# Designing a nanobody against deoxycytidine triphosphate deaminase

The target is deoxycytidine triphosphate deaminase, an enzyme of nucleotide metabolism, from the archaeal family Ferroplasmaceae. The site lies mostly on strands and loops, where aromatic and aliphatic side chains mix with a few acidic ones.

Target sequence: MLNDREIEYNVAAGRIISENYSRDSLTPNGYDIRIGDHELDIIKTNSLFFISSLEKFNMPDNIVASLHIKSKYARRGVFASFGFVDAGFIGNLTMAFYNFGEEFRIKRGMKFVQIVFYEIKTPEKNYPGRSGNYQNSEGINVKSPED

Starting nanobody sequence: QVQLQESGGGLVQAGGSLRLSCAASGSVSRIDIFGWYRQAPGKEREFVAGIIGPRTTNYADSVKGRFTISRDNAKNTVYLQMNSLKPEDTAVYYCAVAIFTFSGLINFREENMDYWGQGTQVTVSS

Structure prediction before any mutation:
């Protein structure tokens, strides 16, 4: 799990978060993703809603991430079940949520989801072998088709 | 059950334009995720463009700036405007949709798409 120093080091090198990084969102063990594009300002009870991250990501091939709704929203009944943000993902995150709770308002710039980063052991680039030339189509390092 | 019907394919000269349509019908009235894919002869099928909800769009690098995806919610129809066509755009173009669940990260991997059209041929002559 990357701590705050490791997150900032990677960002300074153009990795993990490549655009719209805010140091104010940095936490000891993660980063608070802010709301970017969203379709609705008012999120009704028992409704599905979509949020894109303000931040653009550039995940290296040896870092994955997990997403966690901030407690403020989770305890009021906002639900989401995310997979990992894959190593090699490039782009803004588009996230779908369901509101089981009371109606509430959202706006651009709100901190909504915590992202937590994990370094993975470098996958074998030449399966089943070890080190050497990299390859672009096997293993767990699959890039998102959005880009 | 959802059924998808592509139309608008054909033969066009390089530099030309085509507009593909995909009409969705069936027992599911809400479709939030549409994608366009293509498969050239001897190649694997690849992502071209996708739309989430009314206006959130994604494009493959090879088509950015040339192709535009859009939708008409009243008709449950998605469009792909293809401009500045090149011979390498020659392929069968497929429409696909995903039936939305309560939550998740949205992506356009083929294994996440629930229904597929039969495809429409686009041929770009040099």
């Amino acid at each position: 799990m990357l701590n705050d120093r490791e997150i900032e080091y990677n960002v300074a090198a153009g990795r993990i978060i490549s655009e719209n990084y805010s140091r104010d969102s940095l936490t000891p063990n993660g980063y608070d993703i802010r709301i970017g594009d969203h379709e609705l300002d008012i999120i009704k009870t028992n409704s599905l809603f979509f949020i894109s991250s303000l931040e653009k990501f550039n995940m290296p091939d040896n870092i994955v991430a997990s997403l966690h709704i901030k407690s403020k929203y989770a305890r009021r009944g906002v639900f989401a079940s995310f997979g990992f943000v894959d190593a090699g993902f490039i782009g803004n995150l588009t996230m779908a949520f369901y509101n089981f709770g009371e109606e509430f308002r959202i706006k651009r710039g709100m901190k909504f989801v915590q992202i937590v980063f994990y370094e993975i052991k470098t996958p074998e680039k030449n399966y089943p072998g070890r080190s050497g030339n990299y390859q672009n189509s096997e293993g767990i390092n699959v890039k998102s088709p959005e880009d | 059950q959802v059924q998808l019907q592509e139309s608008g394919g054909g033969l066009v000269q390089a530099g030309g334009s085509l507009r593909l349509s995909c009409a969705a019908s069936g027992s599911v009235s809400r479709i939030d995720i549409f994608g366009w894919y293509r498969q050239a002869p001897g190649k694997e099928r690849e992502f071209v463009a996708g739309i989430i909800g009314p206006r959130t769009t994604n494009y493959a690098d090879s088509v950015k700036g040339r192709f535009t995806i859009s939708r008409d919610n009243a008709k449950n129809t998605v469009y792909l405007q293809m401009n500045s066509l090149k011979p390498e755009d020659t392929a069968v173009y497929y429409c696909a949709v995903a039936i939305f669940t309560f939550s998740g990260l949205i992506n356009f991997r083929e294994e996440n798409m629930d229904y597929w059209g039969q495809g429409t041929q686009v041929t770009v002559s040099s």

Residues are numbered sequentially along each chain, not by an antibody scheme. Every structure and binding outcome here is predicted by computation, and none is measured in a laboratory.

In the starting nanobody, D32 of CDR1 and I52 of CDR2 lie against target F50. CDR3 supplies much of the remaining interface, including backbone hydrogen bonds from G104 and I106 to target A96 and T94. All replacements are in the binder, and each step starts from the best design so far.

## Step 1: F102W

Q: What does F102W, a larger aromatic ring in CDR3, do?

A: Predicted binding is essentially unchanged, and the starting design stays. Binder F102 rests on target Y98, whereas tryptophan rests on target F100. The pose shifts, and binder R30 gains a contact with target L48. The gains and the loss may roughly cancel.

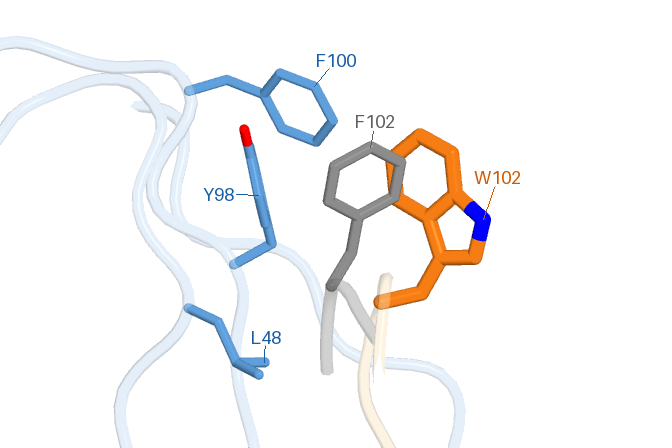
F102W, with the old side chain in gray, the new one in orange, and target L48, Y98 and F100 in blue. Dashes in these pictures mark polar contacts in a single prediction; some don't hold up in repeat predictions, and the text doesn't count them.

## Step 2: F100I + N107L

Q: How does the design fare with two aliphatic replacements in CDR3, F100I + N107L?

A: It ranks better, and both are carried forward. Binder F100 lies against target A96, while isoleucine meets target L48 in a shifted pose. N107 has no stable partner, and leucine only grazes target E138. Binder L105 also loses contact with target F82. Isoleucine beside leucine is a reasonable hydrophobic match, but neither replacement can be credited alone.

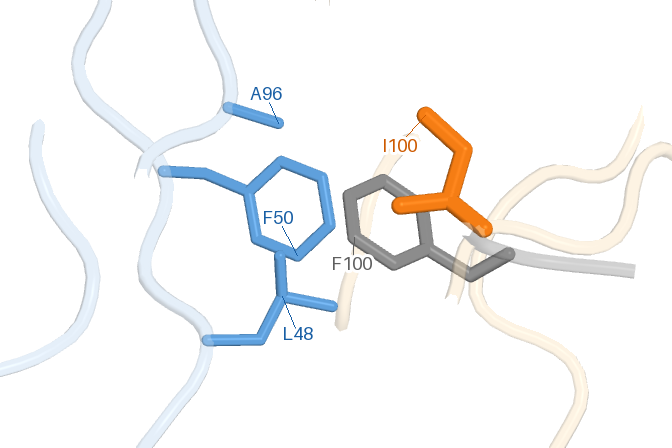
F100I beside target L48, F50 and A96.

## Step 3: I52F + F102S

Q: What happens when I52F + F102S adds a ring to CDR2 and removes one from CDR3?

A: The design is far less likely to bind, by the model, and the pair is dropped. Beforehand, binder I52 touches target F50 and T94, and binder F102 sits among target F79, Y98 and F100. The variant has no reliable pose. Crowding at 52, lost aromatic packing at 102, or both could be responsible.

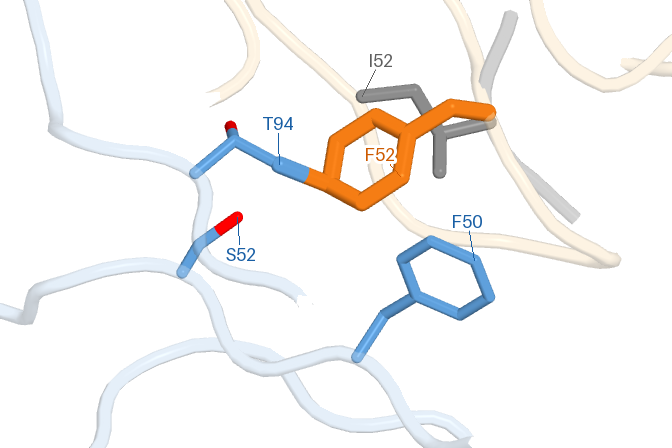
I52F near target F50, S52 and T94.

## Step 4: I52F

Q: What does I52F do on its own?

A: It ranks far worse and is set aside. Even with binder F102 intact, the model cannot place the nanobody with confidence. The space that isoleucine fills against target F50 and T94 probably cannot hold a rigid phenyl ring. The effect of F102S alone remains unknown.

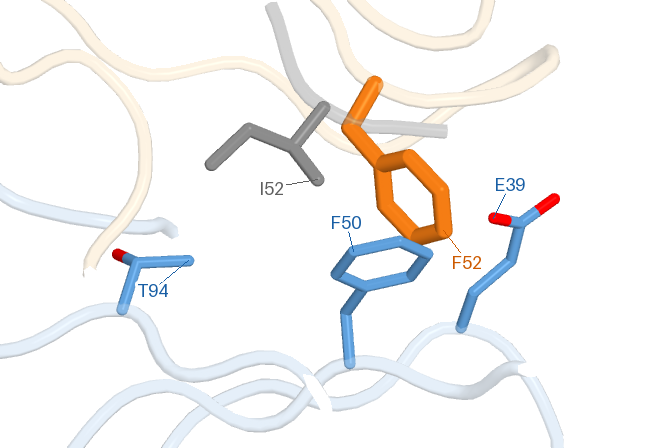
I52F with target E39, F50 and T94.

## Step 5: F102W

Q: How does F102W fare now that the binder carries F100I + N107L?

A: Predicted affinity is lower, so phenylalanine stays. Binder F102 reaches target F79, Y98 and F100, but tryptophan keeps only the last of these. Phenylalanine is better surrounded here than in step 1, which may explain why the same replacement now has a cost.

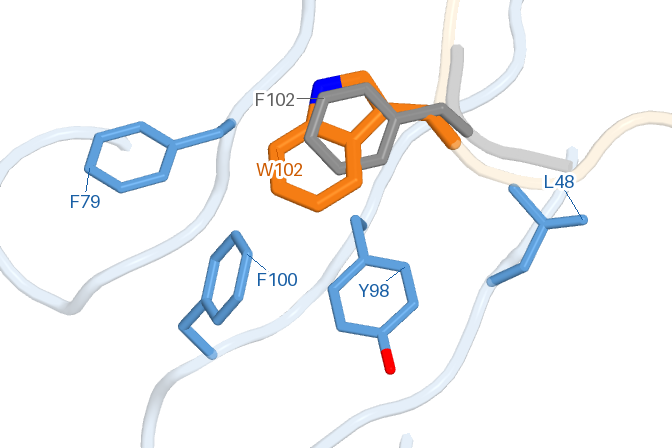
F102W among target L48, F79, Y98 and F100.

## Step 6: G104Y

Q: What follows when G104Y gives a CDR3 glycine an aromatic side chain?

A: Predicted binding is greatly reduced, and glycine is retained. Binder G104 makes a backbone hydrogen bond with target A96, while the tyrosine variant finds no convincing placement. Glycine lets backbones approach closely and adopt unusual angles, so a bulky ring plausibly obstructs this pairing.

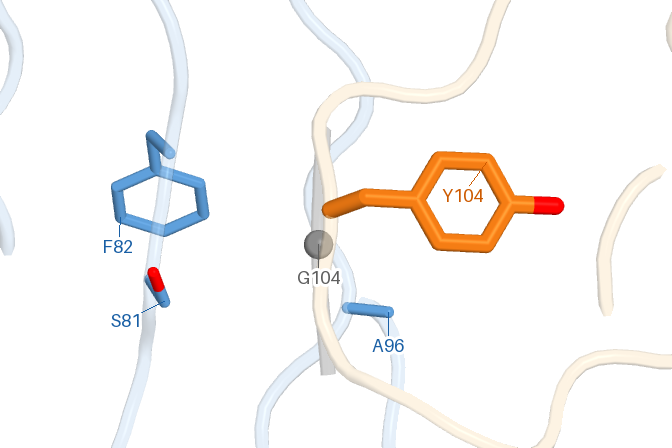
G104Y near target S81, F82 and A96.

## Step 7: R30S + I52V

Q: How does R30S + I52V, which shortens side chains in CDR1 and CDR2, affect the design?

A: The result is a far poorer predicted binder, and the pair is discarded. Binder R30 only brushes target L48, and I52 lies on target F50 and T94. With no trustworthy pose for the variant, the contacts do not explain the loss, and it cannot be assigned to either replacement.

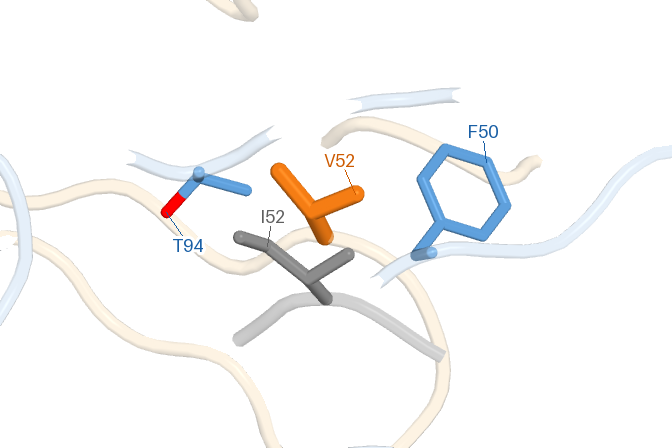
I52V beside target F50 and T94.

## Step 8: I52Y

Q: What is the effect of tyrosine in CDR2, through I52Y?

A: The design ranks far worse, so isoleucine stays. The contacts of binder I52 with target F50 and T94 give way to an uncertain pose. Tyrosine behaves as phenylalanine does, strengthening the inference that an aromatic ring is too large here.

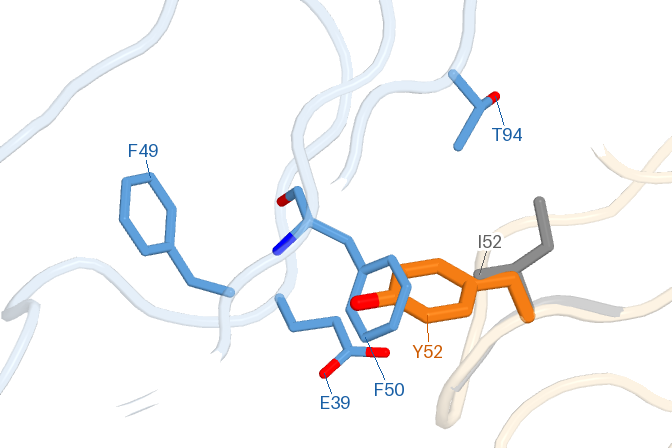
I52Y laid onto the earlier design's pose, with target E39, F49, F50 and T94.

## Step 9: T101N

Q: What comes of T101N, an exchange of polar residues in CDR3?

A: Predicted binding is reduced, and the replacement is not kept. Binder T101 lightly touches target L48 and Y98, whereas asparagine makes no lasting contact and the pose moves. Such faint contacts explain little, though threonine's branched side chain may help shape the loop.

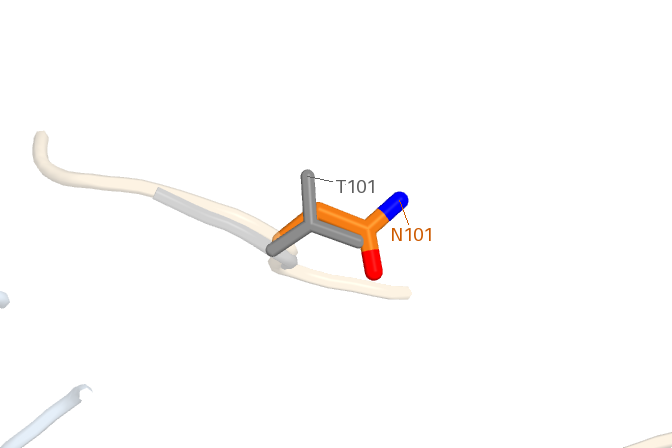
T101N, with no target residue close enough to be drawn.

## Step 10: L105W

Q: How does the design respond to L105W, a larger hydrophobic residue in CDR3?

A: Predicted affinity is much lower, and leucine remains. Binder L105 nestles against target L67 and L93, but with tryptophan the model settles on no dependable arrangement. A patch that suits leucine probably lacks room for the broad indole ring.

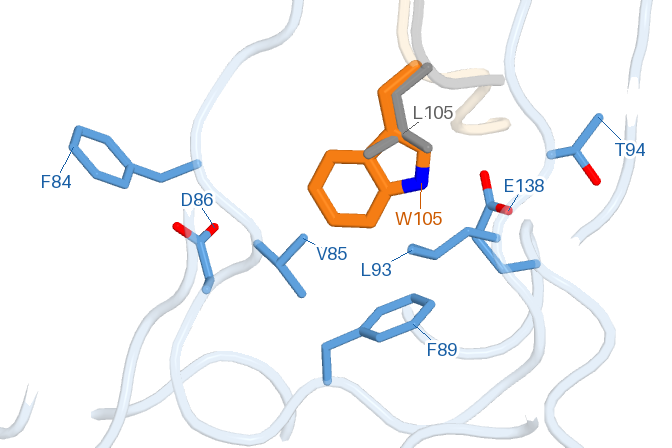
L105W with target F84, V85, D86, F89 and L93 among the surrounding residues.

## Step 11: F108I + R109Y

Q: What do the adjacent CDR3 replacements F108I + R109Y do?

A: Together they rank far worse, and neither is kept. Binder position 108 has no consistent target contact with either side chain. Binder R109 forms a salt bridge with target D86, while tyrosine lies against target Y134 instead. The pose shifts, and binder L105 gains contact with target V85. The cause could be the change of partners at 109 or altered loop support at 108, and this step does not separate them.

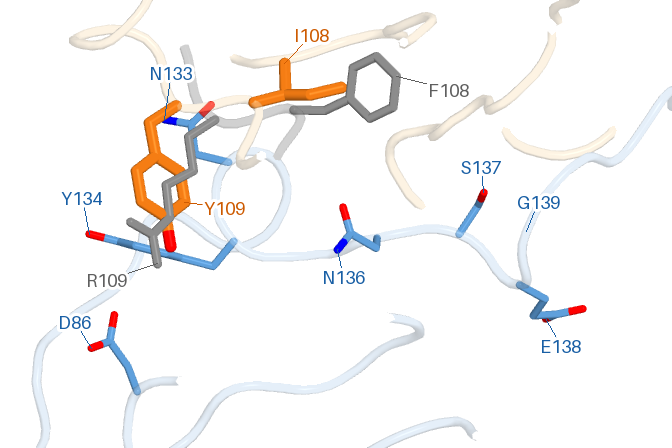
F108I + R109Y near target D86, Y134 and E138.

## Step 12: D32G

Q: What happens when D32G removes an acidic side chain from CDR1?

A: By the model, binding becomes far less likely, so aspartate stays. Binder D32 rests against target F50, and the glycine variant cannot be placed reliably. Glycine takes away that side chain and may also loosen the loop, either of which could contribute.

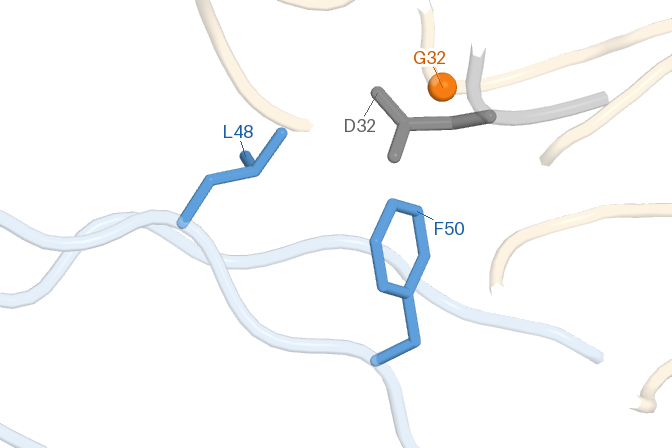
D32G beside target L48 and F50.

## Step 13: T56L

Q: What does T56L, a longer and nonpolar side chain in CDR2, do?

A: Predicted binding is improved, and T56L joins the best design so far. Threonine only skims target S52 and T94, whereas leucine settles against target D37, H38 and F50. Its extra reach appears to turn a loose edge of the interface into a packed one.

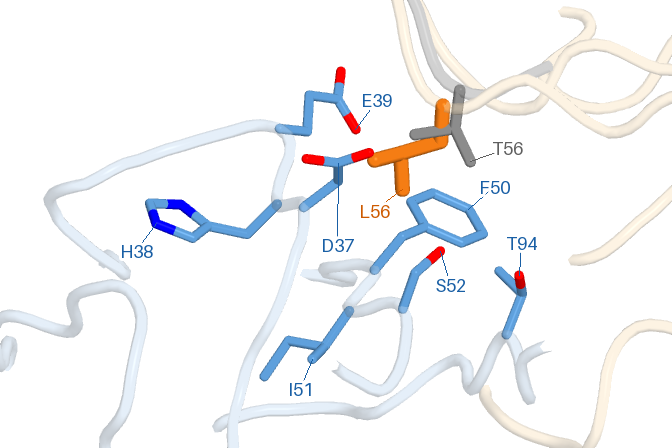
T56L with target D37, H38, F50, S52 and T94 among its neighbors.

## Step 14: I52V

Q: How does I52V fare alone, in the design carrying T56L?

A: It gives a better predicted binder and is carried forward. Valine touches target F50 and T94 just as isoleucine does, although the pose shifts. The unchanged partners do not explain the gain, but a slightly smaller side chain may let CDR2 settle more comfortably. Step 7 both includes R30S and lacks T56L, so either difference could account for the contrast.

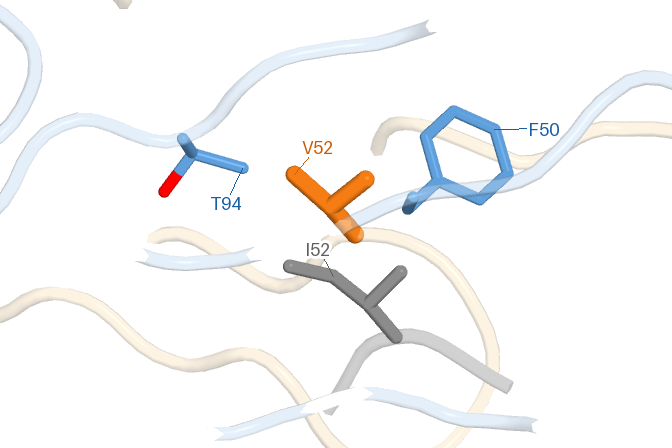
I52V against target F50 and T94.

## Step 15: R109G

Q: What follows when R109G removes a positive charge from CDR3?

A: The design ranks about the same, and arginine stays. Glycine gives up the salt bridge to target D86 and a contact with target Y127. The pose moves, and binder I106 loses contact with target F50. The salt bridge seems dispensable in this design, suggesting that its loss alone may not explain step 11.

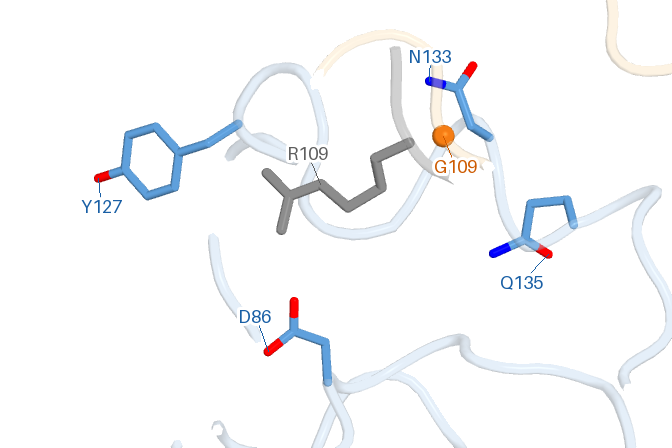
R109G near target D86, Y127, N133 and Q135.

## Step 16: P54E

Q: What is the effect of P54E, glutamate in place of a CDR2 proline?

A: Predicted affinity is higher, and the replacement is kept. Proline leans on target E39, while binder E54 makes a backbone hydrogen bond to it. Two glutamates would ordinarily repel, so the benefit probably lies in the main chain: replacing proline frees an amide hydrogen and relaxes the loop's geometry.

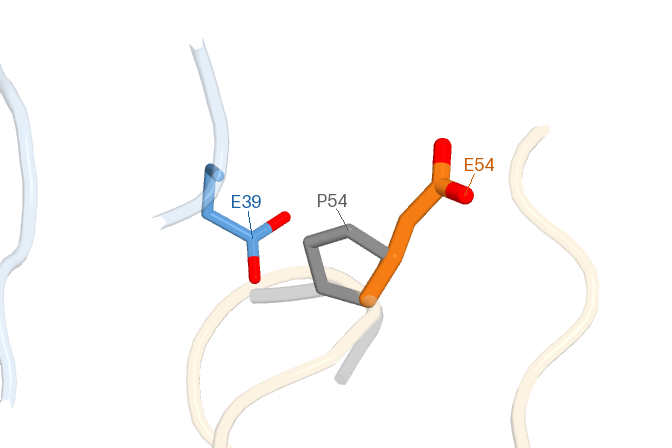
P54E beside target E39.

## Step 17: L56Y

Q: How does L56Y, an aromatic replacement in CDR2, affect the design?

A: It ranks far worse, and leucine is retained. Binder L56 lies against target D37, H38, F50 and I51. Tyrosine touches target D37, H38, E39 and F50, hydrogen bonds to their backbones and reaches target S52, but it loses I51 and the pose shifts. These richer contacts do not explain the result. Accommodating the ring may disturb the fit elsewhere.

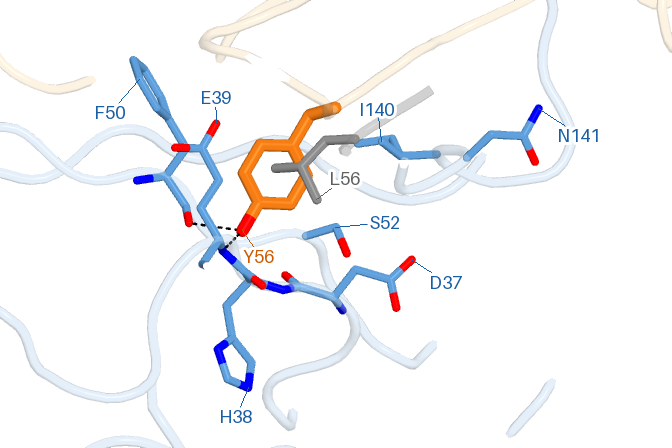
L56Y with target D37, H38, E39, F50 and S52 among the nearby residues.

## The final design

The best design overall comes from step 16 and carries I52V + P54E + T56L + F100I + N107L. It ranks far better than the start, and its interface is predicted with confidence.

Final sequence: QVQLQESGGGLVQAGGSLRLSCAASGSVSRIDIFGWYRQAPGKEREFVAGIVGERLTNYADSVKGRFTISRDNAKNTVYLQMNSLKPEDTAVYYCAVAIITFSGLILFREENMDYWGQGTQVTVSS

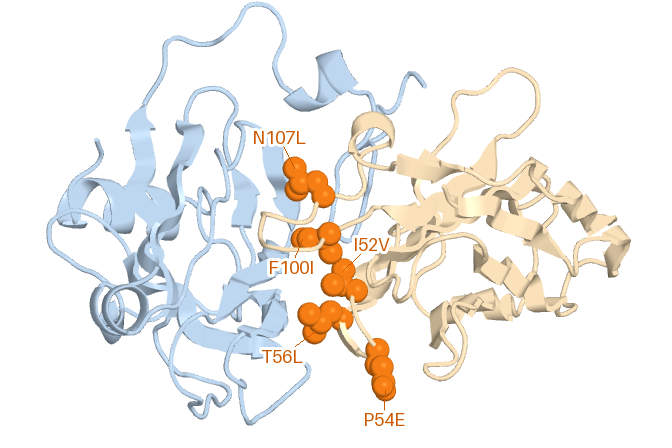
The whole final complex, with the target in pale blue, the binder in pale orange, and side chains that differ from the start as orange spheres.

## What this target wants from a binder

The predictions favor compact side chains around target F50, which binder D32, V52, L56, I100 and I106 all touch. They prefer valine at 52 and leucine at 56, and strongly disfavor the aromatic replacements tried at either position. Aspartate at 32 does much better than glycine, and glutamate at 54 does better than proline, probably through a backbone hydrogen bond to target E39.

In CDR3, the predictions favor preserving the backbone pairing of G104 and I106 with target A96 and T94. They also favor threonine at 101, phenylalanine at 102 against target Y98 and F100, and leucine at 105 against target L67 and L93. Tyrosine at 104 and tryptophan at 105 are replacements to avoid. Binder I100 and L107 are supported only as a pair, with L107 ending up against target F89, while the salt bridge from R109 to target D86 appears optional.

Across this site, the predictions favor a close fit over added bulk or extra contacts, and a replacement's value can change with the rest of the design.